# Designing a minibinder against ThiN

The target is thiamine-phosphate synthase ThiN from Methanothermobacter thermautotrophicus: MMIMEIENVRRALEMISSAEDFGILIPEVRSNIVMARSNPCGPEDVVAVPGRITEFQGRAFACRDPEYGASSHMARFIIALNEHLPGRRSALNIKFDESIISICEDMGLVVSSYDRSREPDSVRDTEGGSIPWGVEEALRNSESPPDVIYHRGAWGKEPMIVLTGRDAVEVAELAIKILRKYKSLKGDTR

The starting design is a 65-residue minibinder: FSLEGLKVVGYTRDDDNNRQKFIFDDGQSLSLYLEEVTDTEYILFIEVRDKNKEVISSSKIQFKV

The predicted pose of the binder on its target:
């Protein structure tokens, strides 16, 4: 069973790495793709890419194979999300762009957000508390389970879009569909 | 692009991303990411971004220690 999550993320990573120009979706802090076991309790229950996914010459590039315990930030995200949405086991962060949000909405995805400026000091002062708070806030802000959660950032925090799904292959497919639409818009703004 | 003649006006270190970032007086930046491939083999990613944070140059160096 543990091997199935690793294989799922490996396939997703292969799809992403093979997608031309995927690098335009990779944020400055880089990306990770995660797949949690059912009922995850901590980072050791979450598969991720050690060293994250970086942009190199327009492509997505990963230095190491996926493994359990390889992410803290995205693991906290998917654990918090999975607690409320047990079928949601995978996530991928991509760069924030208003046109990407518009693309997600036009695709019929449920999009929600949270505002980091509204983060309570008690949460900010607790190590690792910001991400679970953000997930809960996004869930409160949406009448339906969101497919996509974003924030516009704050001082010192890069804005971010997070795609979610049932497994990493599904999330990678979603990201690639978004990529194609995003590339079309960038070409039209020439 | 060229970094010739520019002065470093900022430096940040992001340990969560294994990144060192140098900011120049024209708004360009140089980022260094050091990533492990094996216990003894590493890749250093070198990335230059313009003032709008768009990548304008990238390189990588793979080496053993």
């Amino acid at each position: 069973m543990m091997i199935m999550e690793i294989e799922n993320v490996r396939r997703a990573l292969e799809m992403i790495s093979s997608a031309e120009d995927f690098g335009i979706l990779i944020p400055e802090v880089r990306s990770n793709i995660v797949m949690a076991r059912s009922n995850p309790c901590g980072p050791e229950d979450v598969v991720a890419v050690p060293g994250r996914i970086t942009e190199f010459q327009g492509r997505a590039f990963a230095c190491r194979d996926p493994e359990y315990g390889a992410s803290s930030h995205m693991a906290r995200f998917i654990i918090a999300l999975n607690e409320h949405l047990p079928g949601r086991r995978s996530a991928l962060n991509i760069k924030f762009d208003e046109s990407i949000i518009s693309i997600c909405e036009d695709m019929g995805l449920v999009v929600s957000s949270y505002d980091r400026s509204r983060e309570p000091d008690s949460v900010r002062d607790t190590e690792g508390g910001s991400i679970p708070w953000g997930v809960e806030e996004a869930l409160r802000n949406s009448e339906s389970p969101p497919d996509v959660i974003y924030h516009r950032g704050a001082w010192g925090k890069e804005p971010m879009i997070v795609l979610t799904g049932r497994d990493a292959v599904e999330v990678a497919e979603l990201a690639i569909k978004i990529l194609r639409k995003y590339k079309s818009l960038k070409g039209d703004t020439r | 692009f060229s970094l010739e003649g520019l002065k470093v006006v900022g430096y940040t270190r992001d340990d969560d991303n294994n990144r060192q970032k140098f900011i120049f007086d024209d708004g360009q930046s140089l980022s260094l990411y050091l990533e492990e491939v094996t216990d003894t083999e590493y890749i250093l990613f070198i990335e230059v971004r313009d003032k709008n944070k768009e990548v304008i140059s990238s390189s990588k160096i793979q080496f053993k220690v």

The site on ThiN has a charged side, with Glu28, Arg30 and Arg52 in loops, and a largely nonpolar patch formed by Thr54, Phe56, Phe61 and Cys63, bordered by Glu55. The binder meets the charged side with loop residues Asp16 and Asn17 and strand residues Arg19, Lys21, Tyr33 and Glu35. Its fourth strand lays Ile43 and Phe45 on the patch, and its fifth adds Ser58 and Lys60.

Nothing here is measured in a lab: the structures and outcomes are all computed predictions. Each variant makes several mutations in the baseline, meaning the best binder design so far.

## The strands and their flanking loops

The first variant combines Asn18→Asp, Tyr33→Glu and Ser58→Gln, and is expected to bind about as well as the start. Binder Tyr33 packs against target Arg30 and hydrogen-bonds to the target's Glu28 backbone, whereas glutamate forms salt bridges with target Arg30 and Arg52. Binder Gln58 reaches the backbone of target Glu55, and Asp18 makes no lasting contact. The binder shifts and its Ile43 leaves the patch, so polar gains may be offset by lost packing. The baseline stays.

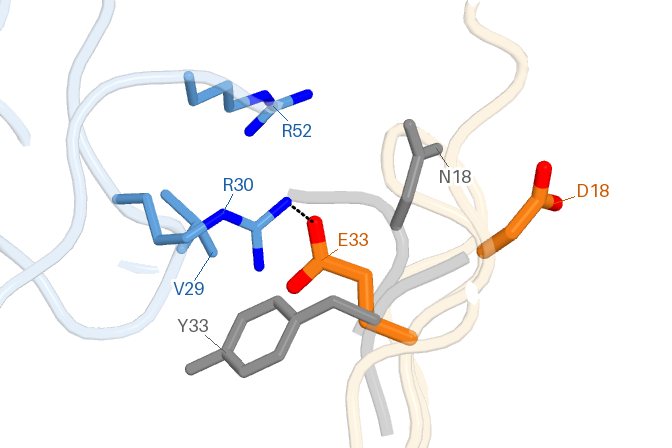
Tyr33→Glu and Asn18→Asp, with old side chains in gray, new ones in orange, and target Val29, Arg30 and Arg52 in blue. Dashes in these pictures mark polar contacts in a single prediction; the discussion ignores those that don't recur across predictions.

With Thr38→Ser, Val55→Ile and Ser59→Asp, the design is expected to be a stronger binder. In a binder loop, Val55 only grazes target Glu55, while the larger isoleucine packs against it. Binder position 38 stays clear of the target, and position 59 remains marginal. Elsewhere, binder Asn17 gains hydrogen bonds to target Val29 and Arg30. The added packing may help, though its effect is not isolated. All three mutations enter the baseline.

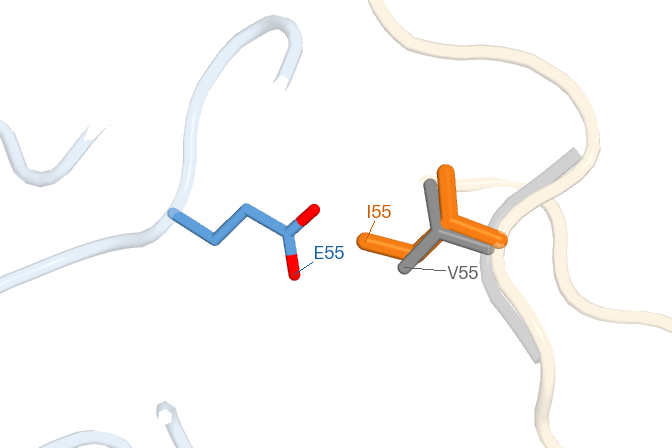
Val55→Ile beside target Glu55.

Arg19→Tyr, Glu36→Lys and Ser58→Glu together are expected to make a much weaker binder. The baseline's Arg19, on the second strand, forms a salt bridge with target Glu28, while its Glu36 and Ser58 hardly reach the target. Tyrosine cannot supply that charge, and Glu58 might be repelled by target Glu55. However, the variant has no reliable predicted placement, so neither idea can be checked. It is set aside.

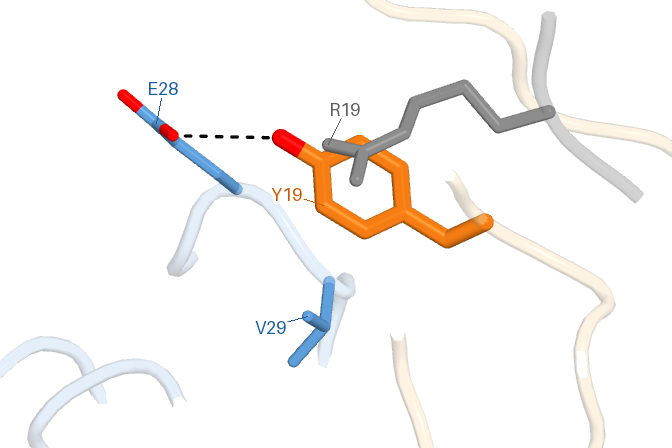
Arg19→Tyr with target Glu28 and Val29.

Pairing Glu35→Asn with Arg49→His is expected to give a weaker binder. On the binder's third strand, Glu35 forms a salt bridge with target Arg30; asparagine substitutes hydrogen bonds to that arginine and the target's Gly51 backbone. Binder His49 loses the packing that arginine makes against target Glu28. Either loss could matter, and neither mutation is kept.

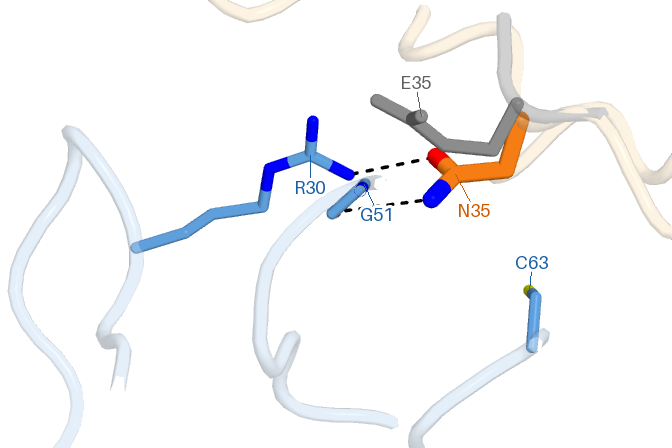
Glu35→Asn among target Arg30, Gly51 and Cys63.

The variant with Asp16→Thr, Asn17→Arg and Ile55→His is expected to be a far weaker binder. In the baseline, Asp16 and Asn17 fasten a binder loop to target Val29, Arg30 and Arg52 through hydrogen bonds, and Ile55 rests on target Glu55. No dependable complex emerges for the variant, which is dropped. An arginine placed beside the target's arginines is a plausible source of repulsion.

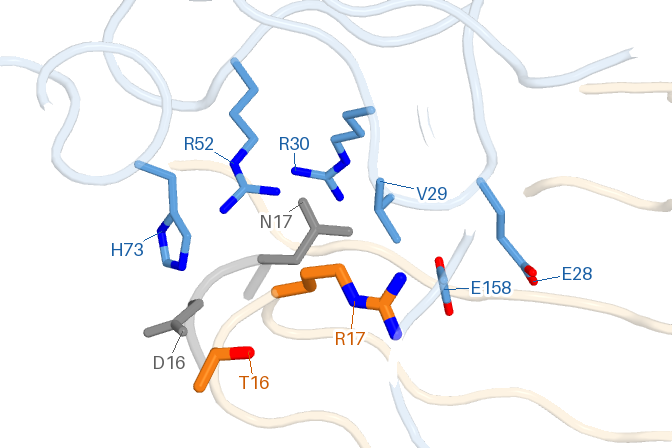
Asn17→Arg and Asp16→Thr near target Val29, Arg30, Arg52 and His73.

## The nonpolar patch and its borders

For Arg19→Asn, Phe45→Ile and Arg49→Lys, the expectation is a much weaker binder. The baseline's Phe45 lies across target Thr54, Phe61 and Cys63, and both replaced arginines touch target Glu28. Shorter side chains may loosen both regions at once, but the new binding geometry is too uncertain to tell. The baseline is unchanged.

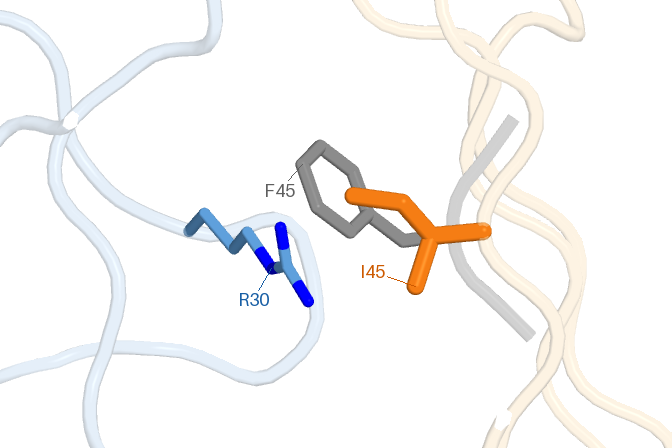
Phe45→Ile, shown with target Arg30.

Glu35→Asp with Lys60→Met is expected to be a weaker binder, though with some doubt. Binder Asp35 keeps the salt bridge to target Arg30 but stops packing against Arg30 and Gly51. Binder Met60 touches target Phe56, where lysine also reaches Phe61. The binder's Asp16 and Asn17 lose hydrogen bonds too, perhaps because the shorter acid changes the fit around the target's arginines. The pair is not adopted.

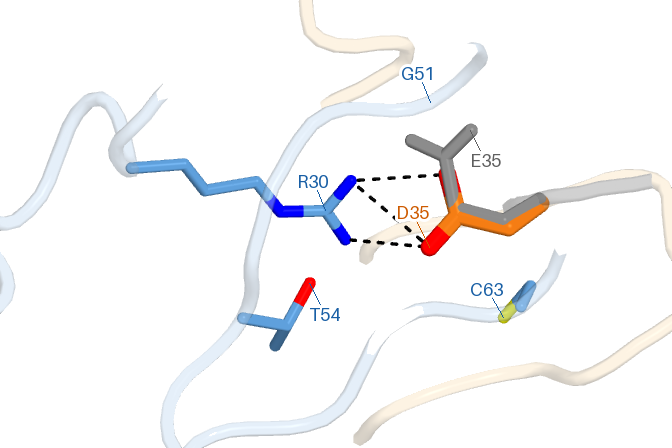
Glu35→Asp with target Arg30, Gly51, Thr54 and Cys63.

Introducing Phe45→Trp and Lys60→Phe is expected to produce a far weaker binder. The original side chains sit on neighbouring binder strands and both contact target Phe61. Bulkier rings may crowd this shared surface, although the variant cannot be placed reliably enough to show a clash. The baseline holds.

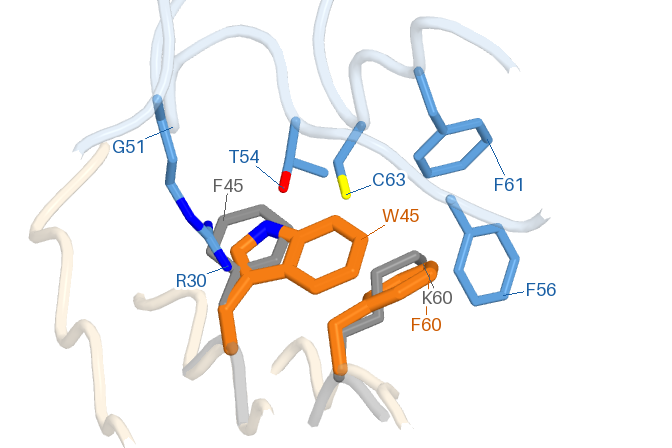
Phe45→Trp and Lys60→Phe near target Thr54, Phe56, Phe61 and Cys63.

With Gln28→Arg, Glu47→Gln and Lys60→Met, the design is expected to be a much stronger binder. On the binder's fourth strand, Glu47 only skims target Thr54 and Glu55, leaving an acid near an acid. Glutamine is similar in size but neutral, and it hydrogen-bonds to the backbone of target Glu55. Binder Met60 covers target Phe56 and Phe61 as lysine does, without the charge, while binder Arg28 has no persistent contact.

Nearby, binder Ser58 gains a hydrogen bond to target Glu55, and binder Glu54 a salt bridge to target Lys95. Removing poorly placed charges is a reasonable explanation, but the credit cannot be divided. All three mutations are carried forward.

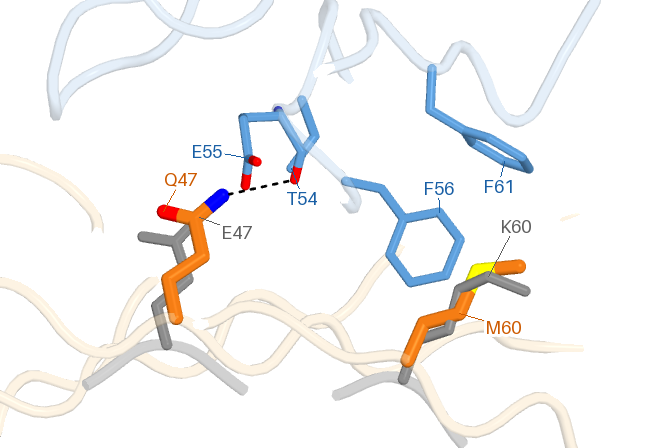
Lys60→Met and Glu47→Gln with target Thr54, Glu55, Phe56 and Phe61.

Tyr33→Glu plus Phe45→Tyr is expected to be a much weaker binder. The baseline's Tyr33 contacts target Glu28 and Arg30, and its Phe45 covers the patch; the variant's contacts cannot be assigned with confidence. Since Tyr33→Glu is tolerated in the first variant, albeit in different company, suspicion falls on the hydroxyl that Tyr45 would bring to a nonpolar surface. Both are discarded.

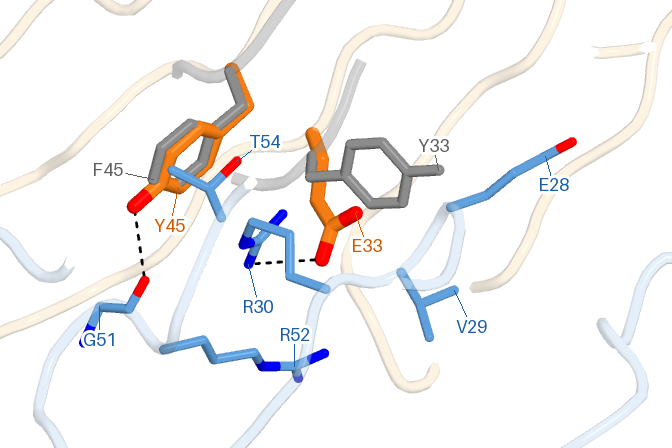
Phe45→Tyr and Tyr33→Glu near target Glu28, Arg30, Arg52 and Thr54.

## The strands facing target Glu28, Arg30 and Glu55

Combining Arg19→Met and Glu36→Pro is expected to yield a stronger binder. Binder Met19 still lies against target Glu28 but gives up arginine's salt bridge, which therefore appears dispensable. Binder Pro36, like the glutamate before it, only brushes target Cys63 and Arg64. The binder's Gln47 gains a hydrogen bond to the side chain of target Glu55, while its Asn17 loses hydrogen bonds. These contacts do not clearly explain the gain. Both mutations join the baseline.

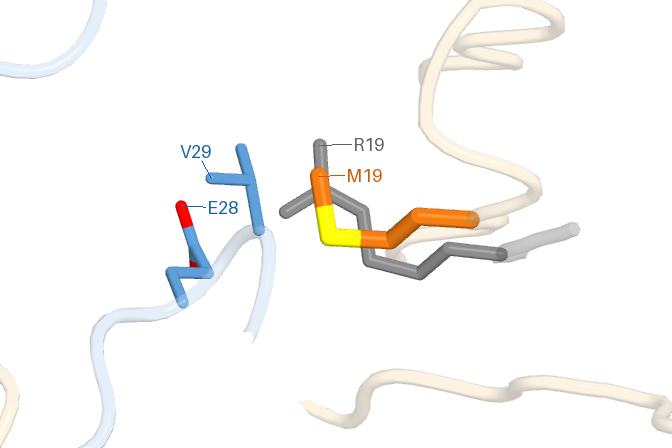
Arg19→Met beside target Glu28 and Val29.

Asn18→Gly, Glu35→Asp and Gln47→Ala are expected to make a far weaker binder. Binder Asp35 retains the bridge to target Arg30 but packs against target Cys63 instead of Gly51, and alanine loses Gln47's hydrogen bonds to target Glu55. Binder position 18 has little contact either way, yet glycine could loosen the second strand. In keeping with that, the neighbouring Met19 leaves target Glu28. The variant is dropped.

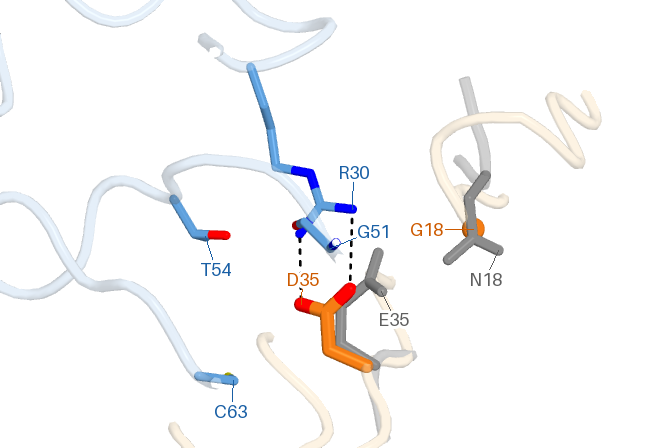
Glu35→Asp and Asn18→Gly with target Arg30, Gly51, Thr54 and Cys63.

A variant carrying Val37→Asp and Gln47→Tyr is expected to be a much weaker binder. Loop residue Val37 of the binder packs against target Cys63, which aspartate scarcely touches. Binder Tyr47 keeps the hydrogen bond to the backbone of target Glu55 but not to its side chain. Binder Ile43 also comes off the patch, suggesting that the new charge, the new bulk or both disturb nonpolar packing. Neither is retained.

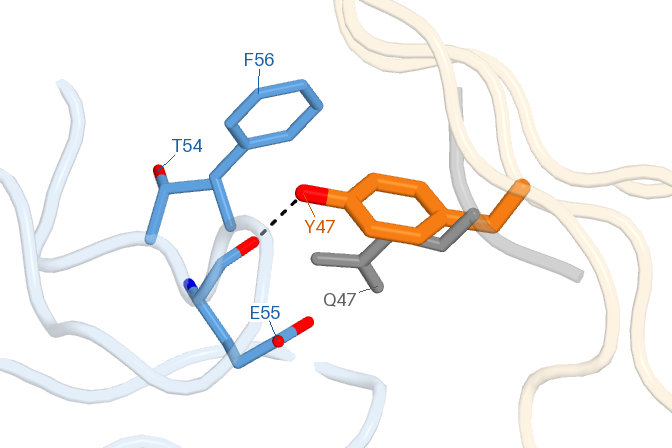
Gln47→Tyr near target Thr54, Glu55 and Phe56.

From Glu35→Asp, Gln47→Ala and Asp59→Glu, a weaker binder is expected. Here binder Asp35 preserves the contacts with target Arg30 and Gly51, Ala47 again lets go of target Glu55, and position 59 stays peripheral. The binder's Ile43 and Phe45 both lose target Phe61. The baseline stands. Each variant with Asp35 keeps its salt bridge yet tends to fare worse, so glutamate's reach may matter along with its charge.

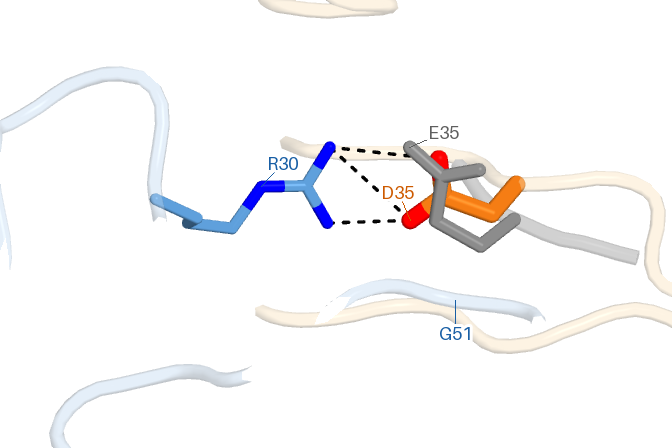
Glu35→Asp beside target Arg30 and Gly51.

## The binder's Asn17 loop and central strands

Asn17→Tyr, Phe45→Ile and Ser58→Trp are expected to give a much weaker binder. Binder Tyr17 hydrogen-bonds to target His73 in place of Arg52. Of Phe45's partners on the target, isoleucine retains only Cys63. Binder Trp58 packs against target Phe56 and Phe61 but forfeits serine's hydrogen bonds, and the whole binder shifts. Extra aromatic contact at the edge seemingly fails to repay these losses, and the set is rejected.

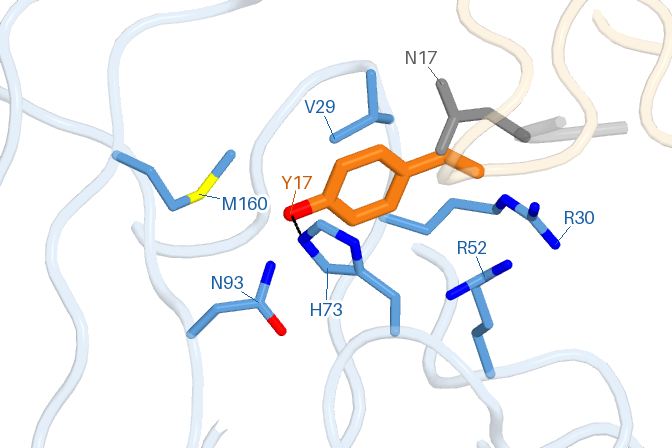
Asn17→Tyr among target Val29, Arg30, Arg52 and His73.

With Pro36→Lys and Gln47→Ala, the design is expected to be about as strong a binder as the baseline, which stays in place. Binder position 36 remains at the fringe, and alanine removes the hydrogen bonds to target Glu55. Those bonds thus seem optional, although a new salt bridge from binder Lys53 to target Glu28 may compensate. The earlier declines with Ala47 may owe more to the accompanying mutations.

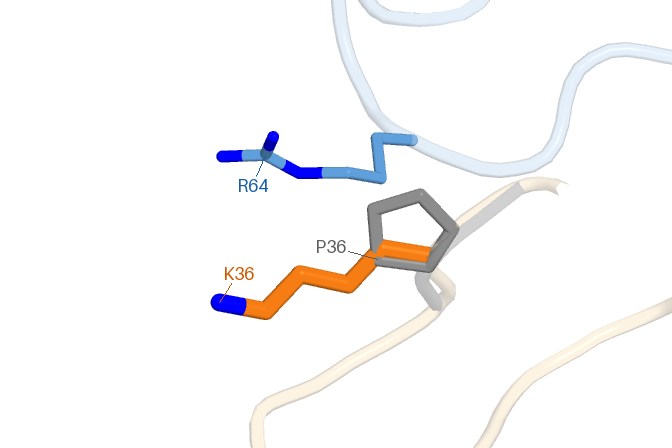
Pro36→Lys near target Arg64.

The combination of Asn17→Trp, Glu35→Lys and Phe45→Asn is expected to be a far weaker binder. The original contacts with the target's arginines and patch vanish as the binder settles in a different position: its Trp17 lies by target Ser72 and Arg76, its Lys35 pairs with target Glu83, and its Asn45 touches target Cys41. Reversing a charge, removing a ring and enlarging a loop residue together probably spoil the match to the original site. None is kept.

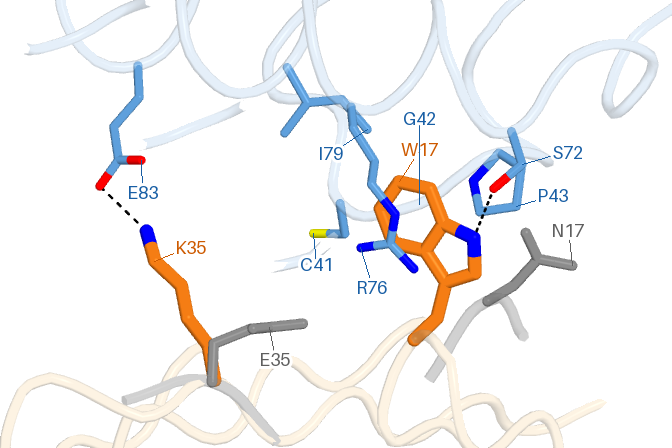
Asn17→Trp and Glu35→Lys with target Pro43, Ser72, Arg76, Ile79 and Glu83.

## The interface as a whole

The best design overall is: FSLEGLKVVGYTRDDDNNMQKFIFDDGRSLSLYLEPVSDTEYILFIQVRDKNKEIISSDMIQFKV

It carries Arg19→Met, Gln28→Arg, Glu36→Pro, Thr38→Ser, Glu47→Gln, Val55→Ile, Ser59→Asp and Lys60→Met, and is expected to be a much stronger binder than the start.

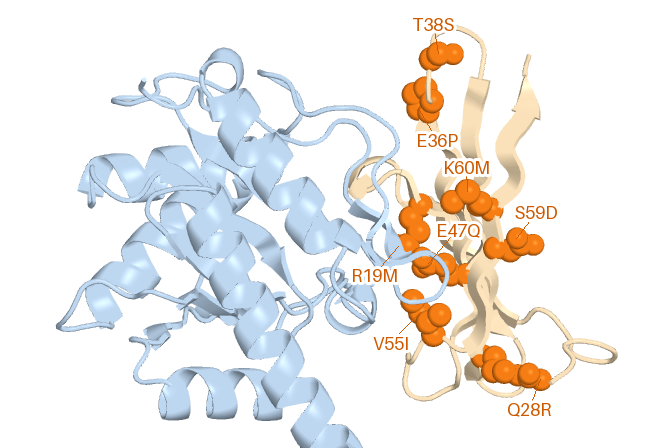
The final complex, with the target in pale blue, the binder in pale orange and side chains that differ from the start as orange spheres.

On the target's nonpolar patch, the predictions favor binder Phe45 surrounded by Val37, Ile43 and Met60. Every variant replacing Phe45 is predicted to bind much more weakly, although none changes it alone. At target Arg30 and Arg52, they favor a compact hydrogen-bonding Asn17 in the binder loop and a full-length acid at binder position 35.

Beside target Glu55, the favored binder has a neutral residue at 47, with Ile55 packing and Ser58 hydrogen-bonding alongside. Avoiding negative charge at 47 may matter more than the bonds glutamine makes. At target Glu28, methionine serves at binder position 19 while binder Lys21 supplies a salt bridge.

The predictions argue against resizing or adding polarity to binder Phe45, enlarging Asn17, and shortening, neutralizing or reversing the charge of Glu35. More tentatively, they also disfavor glycine at binder position 18 and acids at 37 or 58, next to the patch.